Nanobody variants against a Verrucomicrobiota pseudouridine synthase

The target is a pseudouridine synthase RsuA/RluA-like domain-containing protein from Verrucomicrobiota, and the sequence shown may be one domain of it.

Target sequence: MLNNNEAPLVVLEDFLSWILFEDNDLLVLDKPAWLVCHPSKNGPWSSLVGVTKEYLGVDSIHLVSRLDRETSGVVMLAKHRKAASFWQKGVEQRNVRRQYLAILKGEMTEESEISTFIGNDPDSKVFVKQRVTQESRKSQKAITCFEPLKFGNGHTFCRVTTKTGRKHQIRVHANYIGHEIIGDKLYGSSDSYYLSFCQGGWSDKWIKELGMKRQALHGNKLAHQENGQNFSAPLPSDMKEYLKKSVGWQPKEVEEVIKGAGQELSCR

The site is made mostly of loops, with a smaller helical portion. The binder is a nanobody (VHH) of 116 residues, numbered sequentially along the chain and not by an antibody scheme.

Starting binder sequence: QLQLVESGGGLVQAGGSMRLSCAASGTGGVPGIGWHRQAPGKQRELVAKIFDDKTNLDDSVKGRFTISRDNTKNTVYLQMNSLKVEDTAVYYCAALDYDSDEFDYWGQGTQVTVSS

Computed backbone of the complex, before any changes:
Amino acid sequence: MLNNNEAPLVVLEDFLSWILFEDNDLLVLDKPAWLVCHPSKNGPWSSLVGVTKEYLGVDSIHLVSRLDRETSGVVMLAKHRKAASFWQKGVEQRNVRRQYLAILKGEMTEESEISTFIGNDPDSKVFVKQRVTQESRKSQKAITCFEPLKFGNGHTFCRVTTKTGRKHQIRVHANYIGHEIIGDKLYGSSDSYYLSFCQGGWSDKWIKELGMKRQALHGNKLAHQENGQNFSAPLPSDMKEYLKKSVGWQPKEVEEVIKGAGQELSCR
Amino acid sequence: QLQLVESGGGLVQAGGSMRLSCAASGTGGVPGIGWHRQAPGKQRELVAKIFDDKTNLDDSVKGRFTISRDNTKNTVYLQMNSLKVEDTAVYYCAALDYDSDEFDYWGQGTQVTVSS
Repeated sequence: MLNNNEAPLVVLEDFLSWILFEDNDLLVLDKPAWLVCHPSKNGPWSSLVGVTKEYLGVDSIHLVSRLDRETSGVVMLAKHRKAASFWQKGVEQRNVRRQYLAILKGEMTEESEISTFIGNDPDSKVFVKQRVTQESRKSQKAITCFEPLKFGNGHTFCRVTTKTGRKHQIRVHANYIGHEIIGDKLYGSSDSYYLSFCQGGWSDKWIKELGMKRQALHGNKLAHQENGQNFSAPLPSDMKEYLKKSVGWQPKEVEEVIKGAGQELSCR
Repeated sequence: QLQLVESGGGLVQAGGSMRLSCAASGTGGVPGIGWHRQAPGKQRELVAKIFDDKTNLDDSVKGRFTISRDNTKNTVYLQMNSLKVEDTAVYYCAALDYDSDEFDYWGQGTQVTVSS
């Protein structure tokens, strides 16, 4: 899996364990890292949407939110158009809160709201790479709020909220402010890890520089302000282990930081 | 900027063969390329994909089409054999975004017309 540059095939028992909530309108999942949201031509068991269609026995399902392949956490699928419209309208009207937890390099002592334009990076050899750039018809406004919850030993555990959903937004902004996400193969010291990983998969020697095999970014909460529905995914074990073993925080400290992540952010 | 240029399309009789080329330039590497086609009045559909050295073909073209890559020329090929009238379409190549598994950048397309 981590030594493979393709999405893993899903085992049904694992899929069932990802279900956070299900009713007639919604299926809400805790997406594992490495699994893409959108269907792929590698068969239905290679994407979250594909597996969900198989699980529900339906021809279509509505992806309300999405996460990058290496990002873990809450993904909401609407079972019909009315539910999809409700939640998508909620996102557009800022009635849906989306919260992430990230492990950042360096010690960020102050919360900040980053409001920039993001577009393609024409100077990178990686065609998907994004950067902060000037306003133009090829760039889009991106707004990310970083709230450090705990810092020490050269690291920050950070609560992140977004007002926009631009490609690689949190990763771009984290790097822009000098606090790249641990494990990020594209935004940080070099984009050569991304190219090498796409070609040949993971190399064990990378752990010294990257810290983790995947980006330390987790979508931990999604909530609707008007109807009170909220969904949470626990911090995954690989991020917890990094905080305990690499950063050196005690298990009690880690649990207290996770508990604190439920606080409301002041960023809009 | 990534630039994808298709070539090799044209008119061919049913039962014939044709090879399409997708040349990539302006970047250090494109891990995955998909060939898509759009017949008149139909939605665009993925026909074949190559990611590194792994290939996937749509069931409608298995046994007739082959996708391959020449890394020295940064070019992906679609070899189309035993062509049928229903293979008539504009064929596009597109680059795969590894993070989303979506095709984010597209070539201009090349017309393939299969006559009976």

The target's loops supply N3, N5, E6, V36, H38, S40, K41, R66, D68 to E70, K125 to V128, K167 and H168, among others. Its helices add R171, Y194, L195 and F197 to Q199. All structures here come from models, and all effects on binding are predicted from them, not measured. Each variant is compared with its parent, the best design up to that point.

1. Q: Classify the D99L variant as affinity-enhancing, affinity-reducing, or neutral toward the target. A: Affinity-reducing, by prediction. In the parent, D99 of the binder's CDR3 loop forms a salt bridge with target R171, a hydrogen bond with H168 and a backbone hydrogen bond with R69, while lying close to the like-charged target D68. Leucine has neither a charge nor a side-chain hydrogen-bonding group. The variant cannot be placed reliably on the target, so its contacts are unknown, but losing the carboxylate is the likely cost.

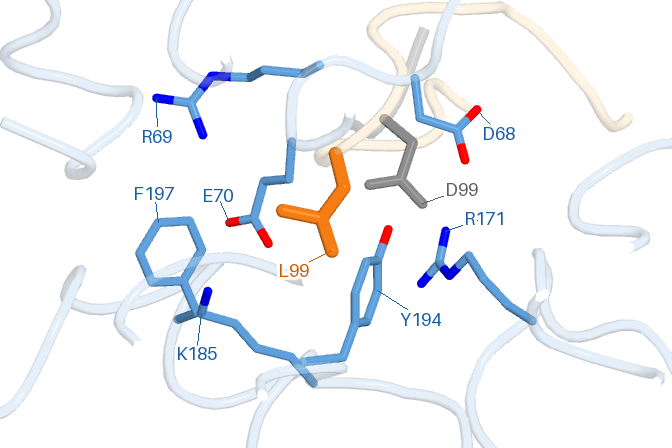
D99L, with the old side chain in gray, the new one in orange, and target residues including D68, R69 and R171 in blue. Throughout, dashed lines are the polar contacts of just the one model drawn; the description keeps to bonds found in a majority of the models.

2. Q: Is the Y98L variant a weaker or stronger partner for the target? A: Weaker, the prediction says. Binder Y98, also in CDR3, rests against target N5, R69, Y194, F197 and C198 and makes a backbone hydrogen bond with R69. No dependable arrangement emerges for the leucine variant. Leucine is hydrophobic, but it probably cannot span these loop and helix residues as the broad tyrosine ring does.

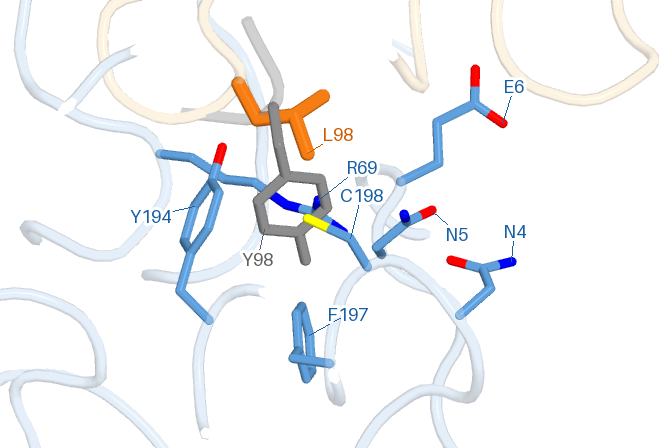
Y98L shown with target N5, R69, Y194, F197 and C198.

3. Q: Does the binder bind the target better with D99E? A: No, it is predicted to bind worse. Glutamate keeps the negative charge that pairs with target R171 but carries it one carbon farther out, and the modelled complex becomes uncertain. Together with D99L, this suggests that the space beside target R171, H168 and D68 calls for both the charge and the short reach of aspartate.

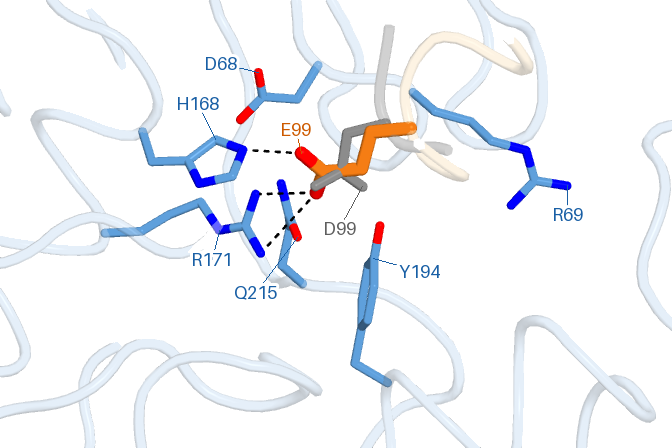
D99E beside target D68, R69, H168 and R171.

4. Q: Is G29I affinity-enhancing, affinity-reducing, or neutral? A: Affinity-enhancing, as modelled. Glycine at this CDR1 position has no steady contact with the target, and isoleucine only grazes target L195 and Q199. Next door, binder V30 gains a contact with target F127, while binder D104 loses its salt bridge with target K167. The isoleucine's own contacts seem too light to explain the gain, so replacing a flexible glycine may help by settling the loop against F127. G29I is carried forward.

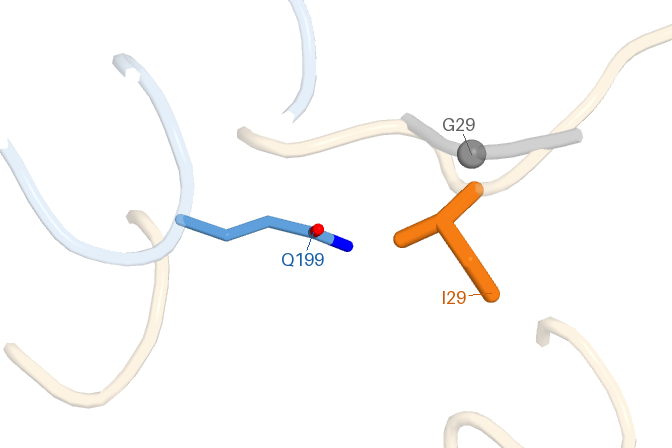
G29I with target Q199.

5. Q: Does S100T make the binder a weaker or stronger partner? A: Stronger, it appears from the prediction. Serine at this CDR3 position brushes target V36 and H38, and threonine is just as lightly engaged, with V36 and D68. The contacts do not explain the improvement, though a branched side chain might steady the loop. The parent now carries G29I+S100T.

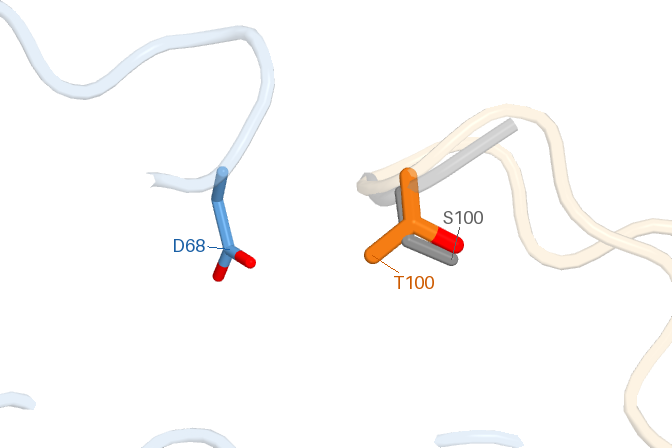
S100T with target D68.

6. Q: Is binding better with K54Y? A: No, predicted binding is worse. The binder's CDR2 lysine lies against target N5, whereas tyrosine gives up that contact and only skims target N3 and N42. A flexible, charged side chain may suit this polar, asparagine-rich edge of the site better than a rigid ring.

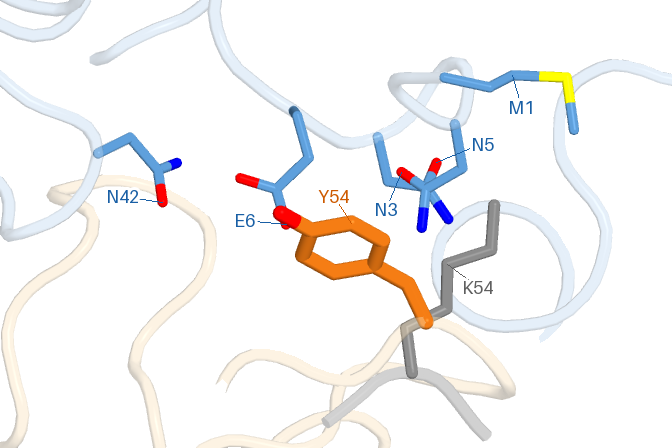
K54Y near target N3, N5, E6 and N42.

7. Q: How does T27P classify: affinity-enhancing, affinity-reducing, or neutral? A: Affinity-reducing, in the model. Binder T27 in CDR1 forms a hydrogen bond with the backbone of target K125. Proline sits against target S124 and K125 but cannot donate a hydrogen bond, and the backbone bond between binder G28 and target K125 disappears too. Binder Y98 gains a hydrogen bond to the backbone of target N5, which apparently does not make up for the loosened CDR1.

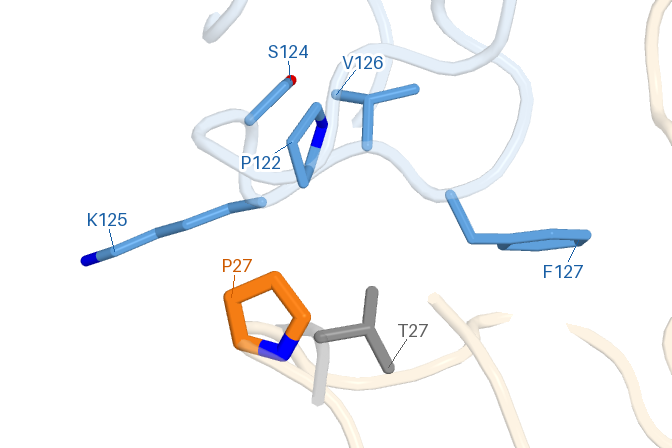
T27P alongside target P122 and S124 to F127.

8. Q: On the G29I+S100T parent, is the Y98L variant a weaker or stronger partner? A: Far weaker, by prediction. Here the binder's tyrosine contacts target N4, R69, Y194, F197 and C198 and keeps its backbone bond to R69. With leucine, the binder again has no trustworthy placement. The improvements at positions 29 and 100 do not seem to lessen the need for the ring.

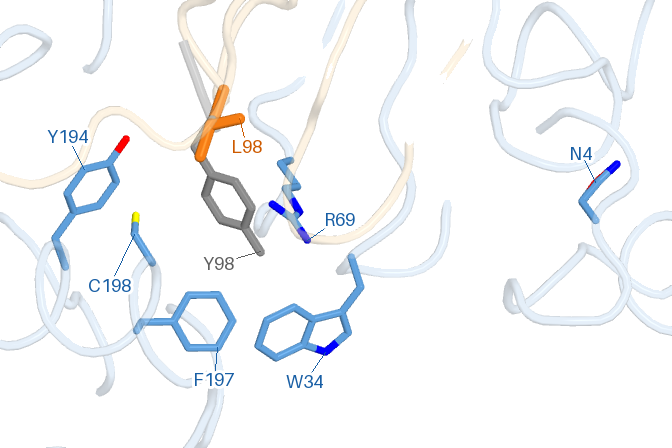
Y98L among target N4, W34, R69, Y194, F197 and C198.

9. Q: Does the binder hold the target better with D101Y? A: No, it is expected to bind far worse. Binder D101 in CDR3 touches target V36 and forms a salt bridge with R69. Tyrosine keeps the V36 contact and adds one with target S40, but the salt bridge is gone. Binder Y98 also gains hydrogen bonds with target N5 and Y194. Since the variant does so poorly despite these additions, the charge pair with R69 probably matters more than they do.

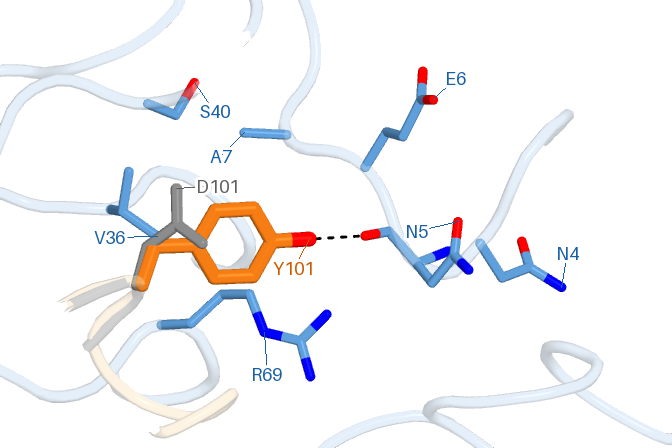
D101Y with target N5, V36, S40 and R69.

10. Q: Classify D97T as affinity-enhancing, affinity-reducing, or neutral. A: Strongly affinity-reducing, as computed. Binder D97 in CDR3 lies against target V128 and forms a salt bridge with K167. Threonine is small and polar too, but uncharged. The variant's contacts cannot be read with confidence, so the missing partner for K167 is an inferred cause.

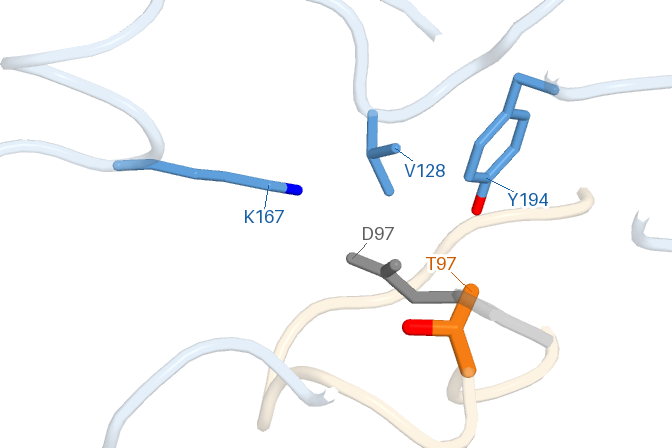
D97T beside target V128, K167 and Y194.

11. Q: Is the D97L variant a weaker or stronger partner for the target? A: Much weaker, the model suggests. Leucine could in principle suit the hydrophobic target V128, but it offers no charge to K167, and no reliable bound arrangement is found. With a polar and a nonpolar replacement both faring badly, the negative charge looks like the important feature of binder D97.

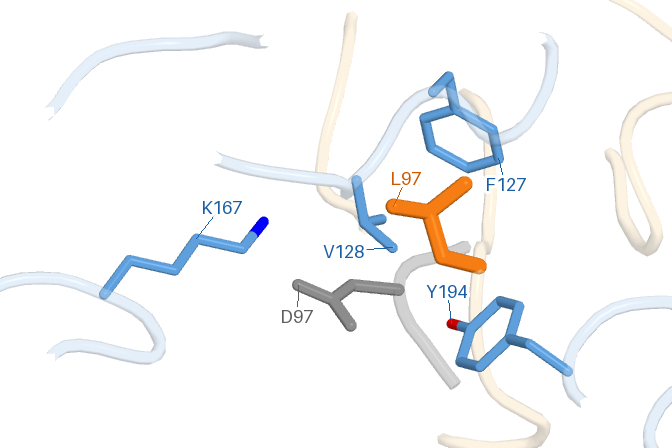
D97L laid onto the parent's bound position, with target F127, V128, K167 and Y194.

12. Q: Does A95I improve binding to the target? A: No, modelled binding is worse. Alanine at the base of the binder's CDR3 contacts target F127, and so does isoleucine. The differences lie elsewhere. Binder K49 gains a contact with target K41, and binder Y98 meets and hydrogen-bonds to target E70. In CDR1, however, T27 and G28 lose their hydrogen bonds to target K125, and P31 loses touch with target L195. The extra bulk may shift the fit around F127 enough to pull CDR1 out of place.

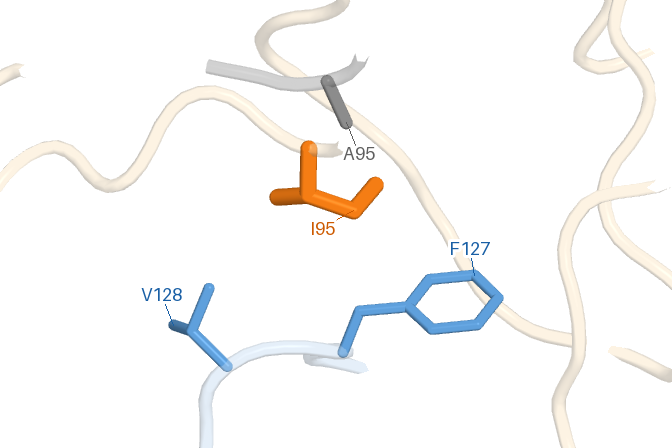
A95I next to target F127 and V128.

13. Q: Is D101K affinity-enhancing, affinity-reducing, or neutral? A: Sharply affinity-reducing, by prediction. The change puts a positive side chain where the binder's aspartate pairs with target R69, and the complex no longer models reliably. Repulsion may contribute, but the uncharged tyrosine is also very costly here, so loss of the salt bridge is the simplest explanation for both.

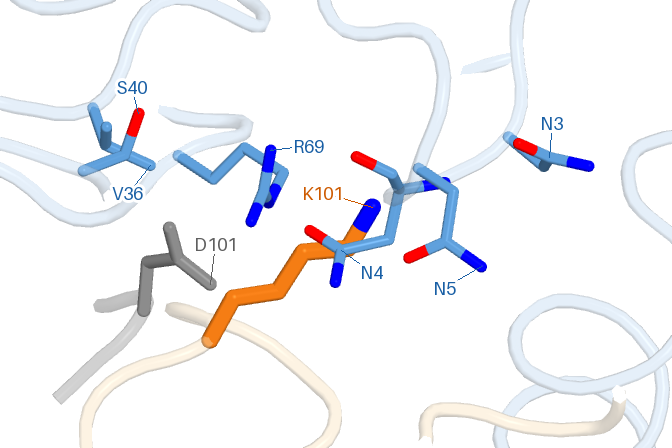
D101K overlaid on the parent's bound position, with target N4, V36, S40 and R69.

14. Q: Does D52G give a weaker or stronger partner for the target? A: Stronger, according to the prediction. Aspartate at this CDR2 position presses against target Q199 without forming a salt bridge. Glycine makes only faint contact with target C198 and Q199, while binder Y98 gains packing and a hydrogen bond with target E70. Removing an unpaired charge may let the binder sit more comfortably against the helix. The E70 bond is no guarantee of improvement, since it also appears with A95I. D52G joins G29I+S100T in the parent.

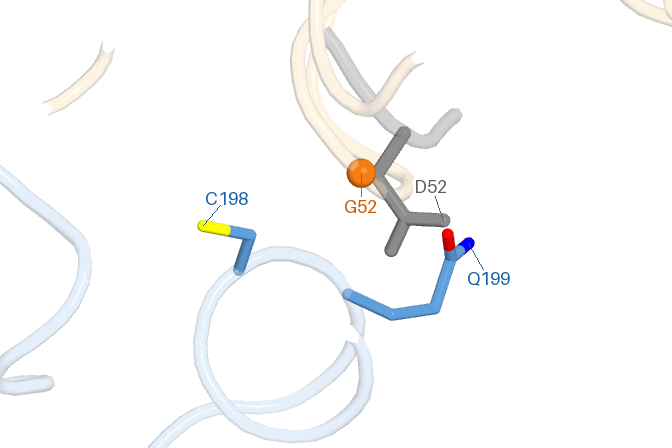
D52G with target C198 and Q199.

15. Q: Does the binder bind the target better with P31D? A: No, far worse in the prediction. Binder P31 in CDR1 rests on target C198, whereas aspartate only brushes F127, L195, C198 and Q199, a largely nonpolar patch with no positive partner for it. Binder I29 gains a backbone hydrogen bond with target K125, but T27 loses its bond to that residue. In CDR3, D101 loses a hydrogen bond to target S40, and E102 loses its packing against target H38. Both the misplaced charge and the loss of proline's rigidity could be responsible.

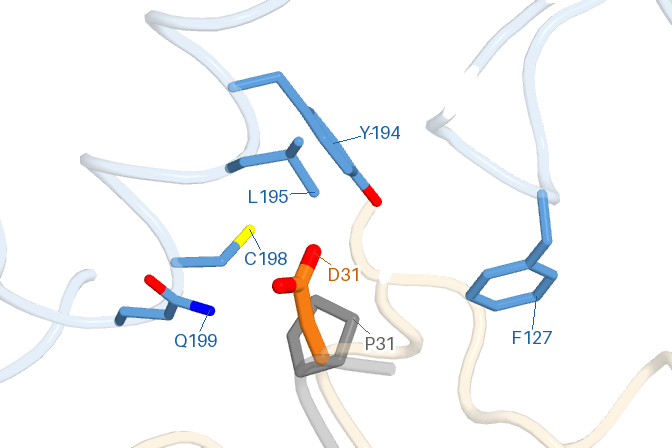
P31D among target F127, Y194, L195, C198 and Q199.

16. Q: Classify the Y98D variant as affinity-enhancing, affinity-reducing, or neutral. A: Strongly affinity-reducing, as modelled. Aspartate forms a salt bridge with target R69, a hydrogen bond with N4 and backbone hydrogen bonds with R69 and Y194, and it still touches C198. It gives up the tyrosine's packing against target R69, E70, Y194 and F197, along with the E70 hydrogen bond. Binder D101 also loses its salt bridge with R69, so the new charge pair merely replaces an old one. As with Y98L, the missing aromatic ring is the likely problem.

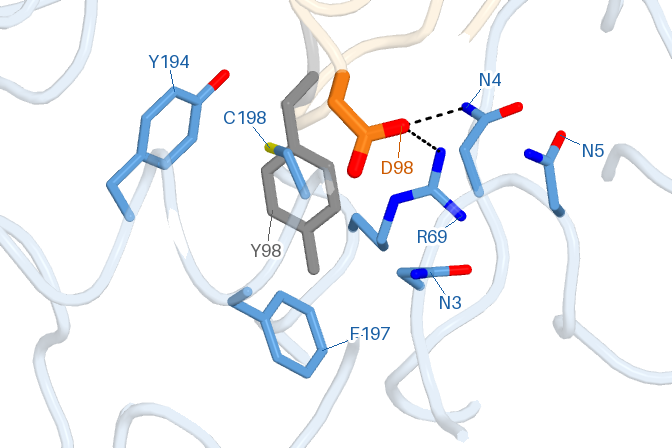
Y98D with target N4, R69, Y194, F197 and C198.

The best design in the series is G29I+S100T+D52G. It is predicted to bind far better than the starting design, and its interface is modelled with confidence.

Final binder sequence: QLQLVESGGGLVQAGGSMRLSCAASGTGIVPGIGWHRQAPGKQRELVAKIFGDKTNLDDSVKGRFTISRDNTKNTVYLQMNSLKVEDTAVYYCAALDYDTDEFDYWGQGTQVTVSS

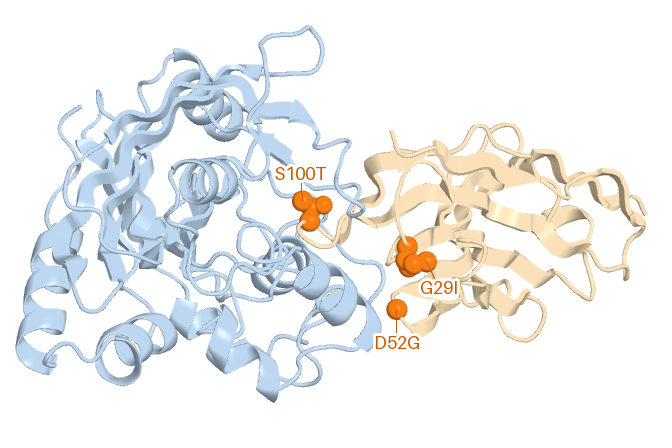
The whole final complex, with the target in pale blue, the binder in pale orange, and the side chains that differ from the start as orange spheres.

Against this target, the predictions favor an acidic CDR3 built around an aromatic anchor. Binder D97 pairs with target K167, D99 with R171, D101 with R69 and E102 with R66. Every replacement tried at the three aspartates lowers predicted binding, even glutamate at position 99, while the role of E102 rests on its contacts alone. Position 98 does best with tyrosine, which reaches from target R69 and E70 to the helical Y194, F197 and C198.

Around that core, the predictions favor a CDR1 that keeps T27 and G28 hydrogen-bonded to the backbone of target K125, with isoleucine at 29, V30 against target F127 and proline at 31. They also prefer a small alanine at binder position 95, threonine at 100, glycine at 52 and lysine at 54. The gains come at positions with no salt bridge or hydrogen bond to the target to lose. The changes to avoid are those that remove or reverse the CDR3 charges, take away the Y98 ring, add bulk at position 95, break the bonds to target K125, or put an acid against the nonpolar patch around target L195 and C198.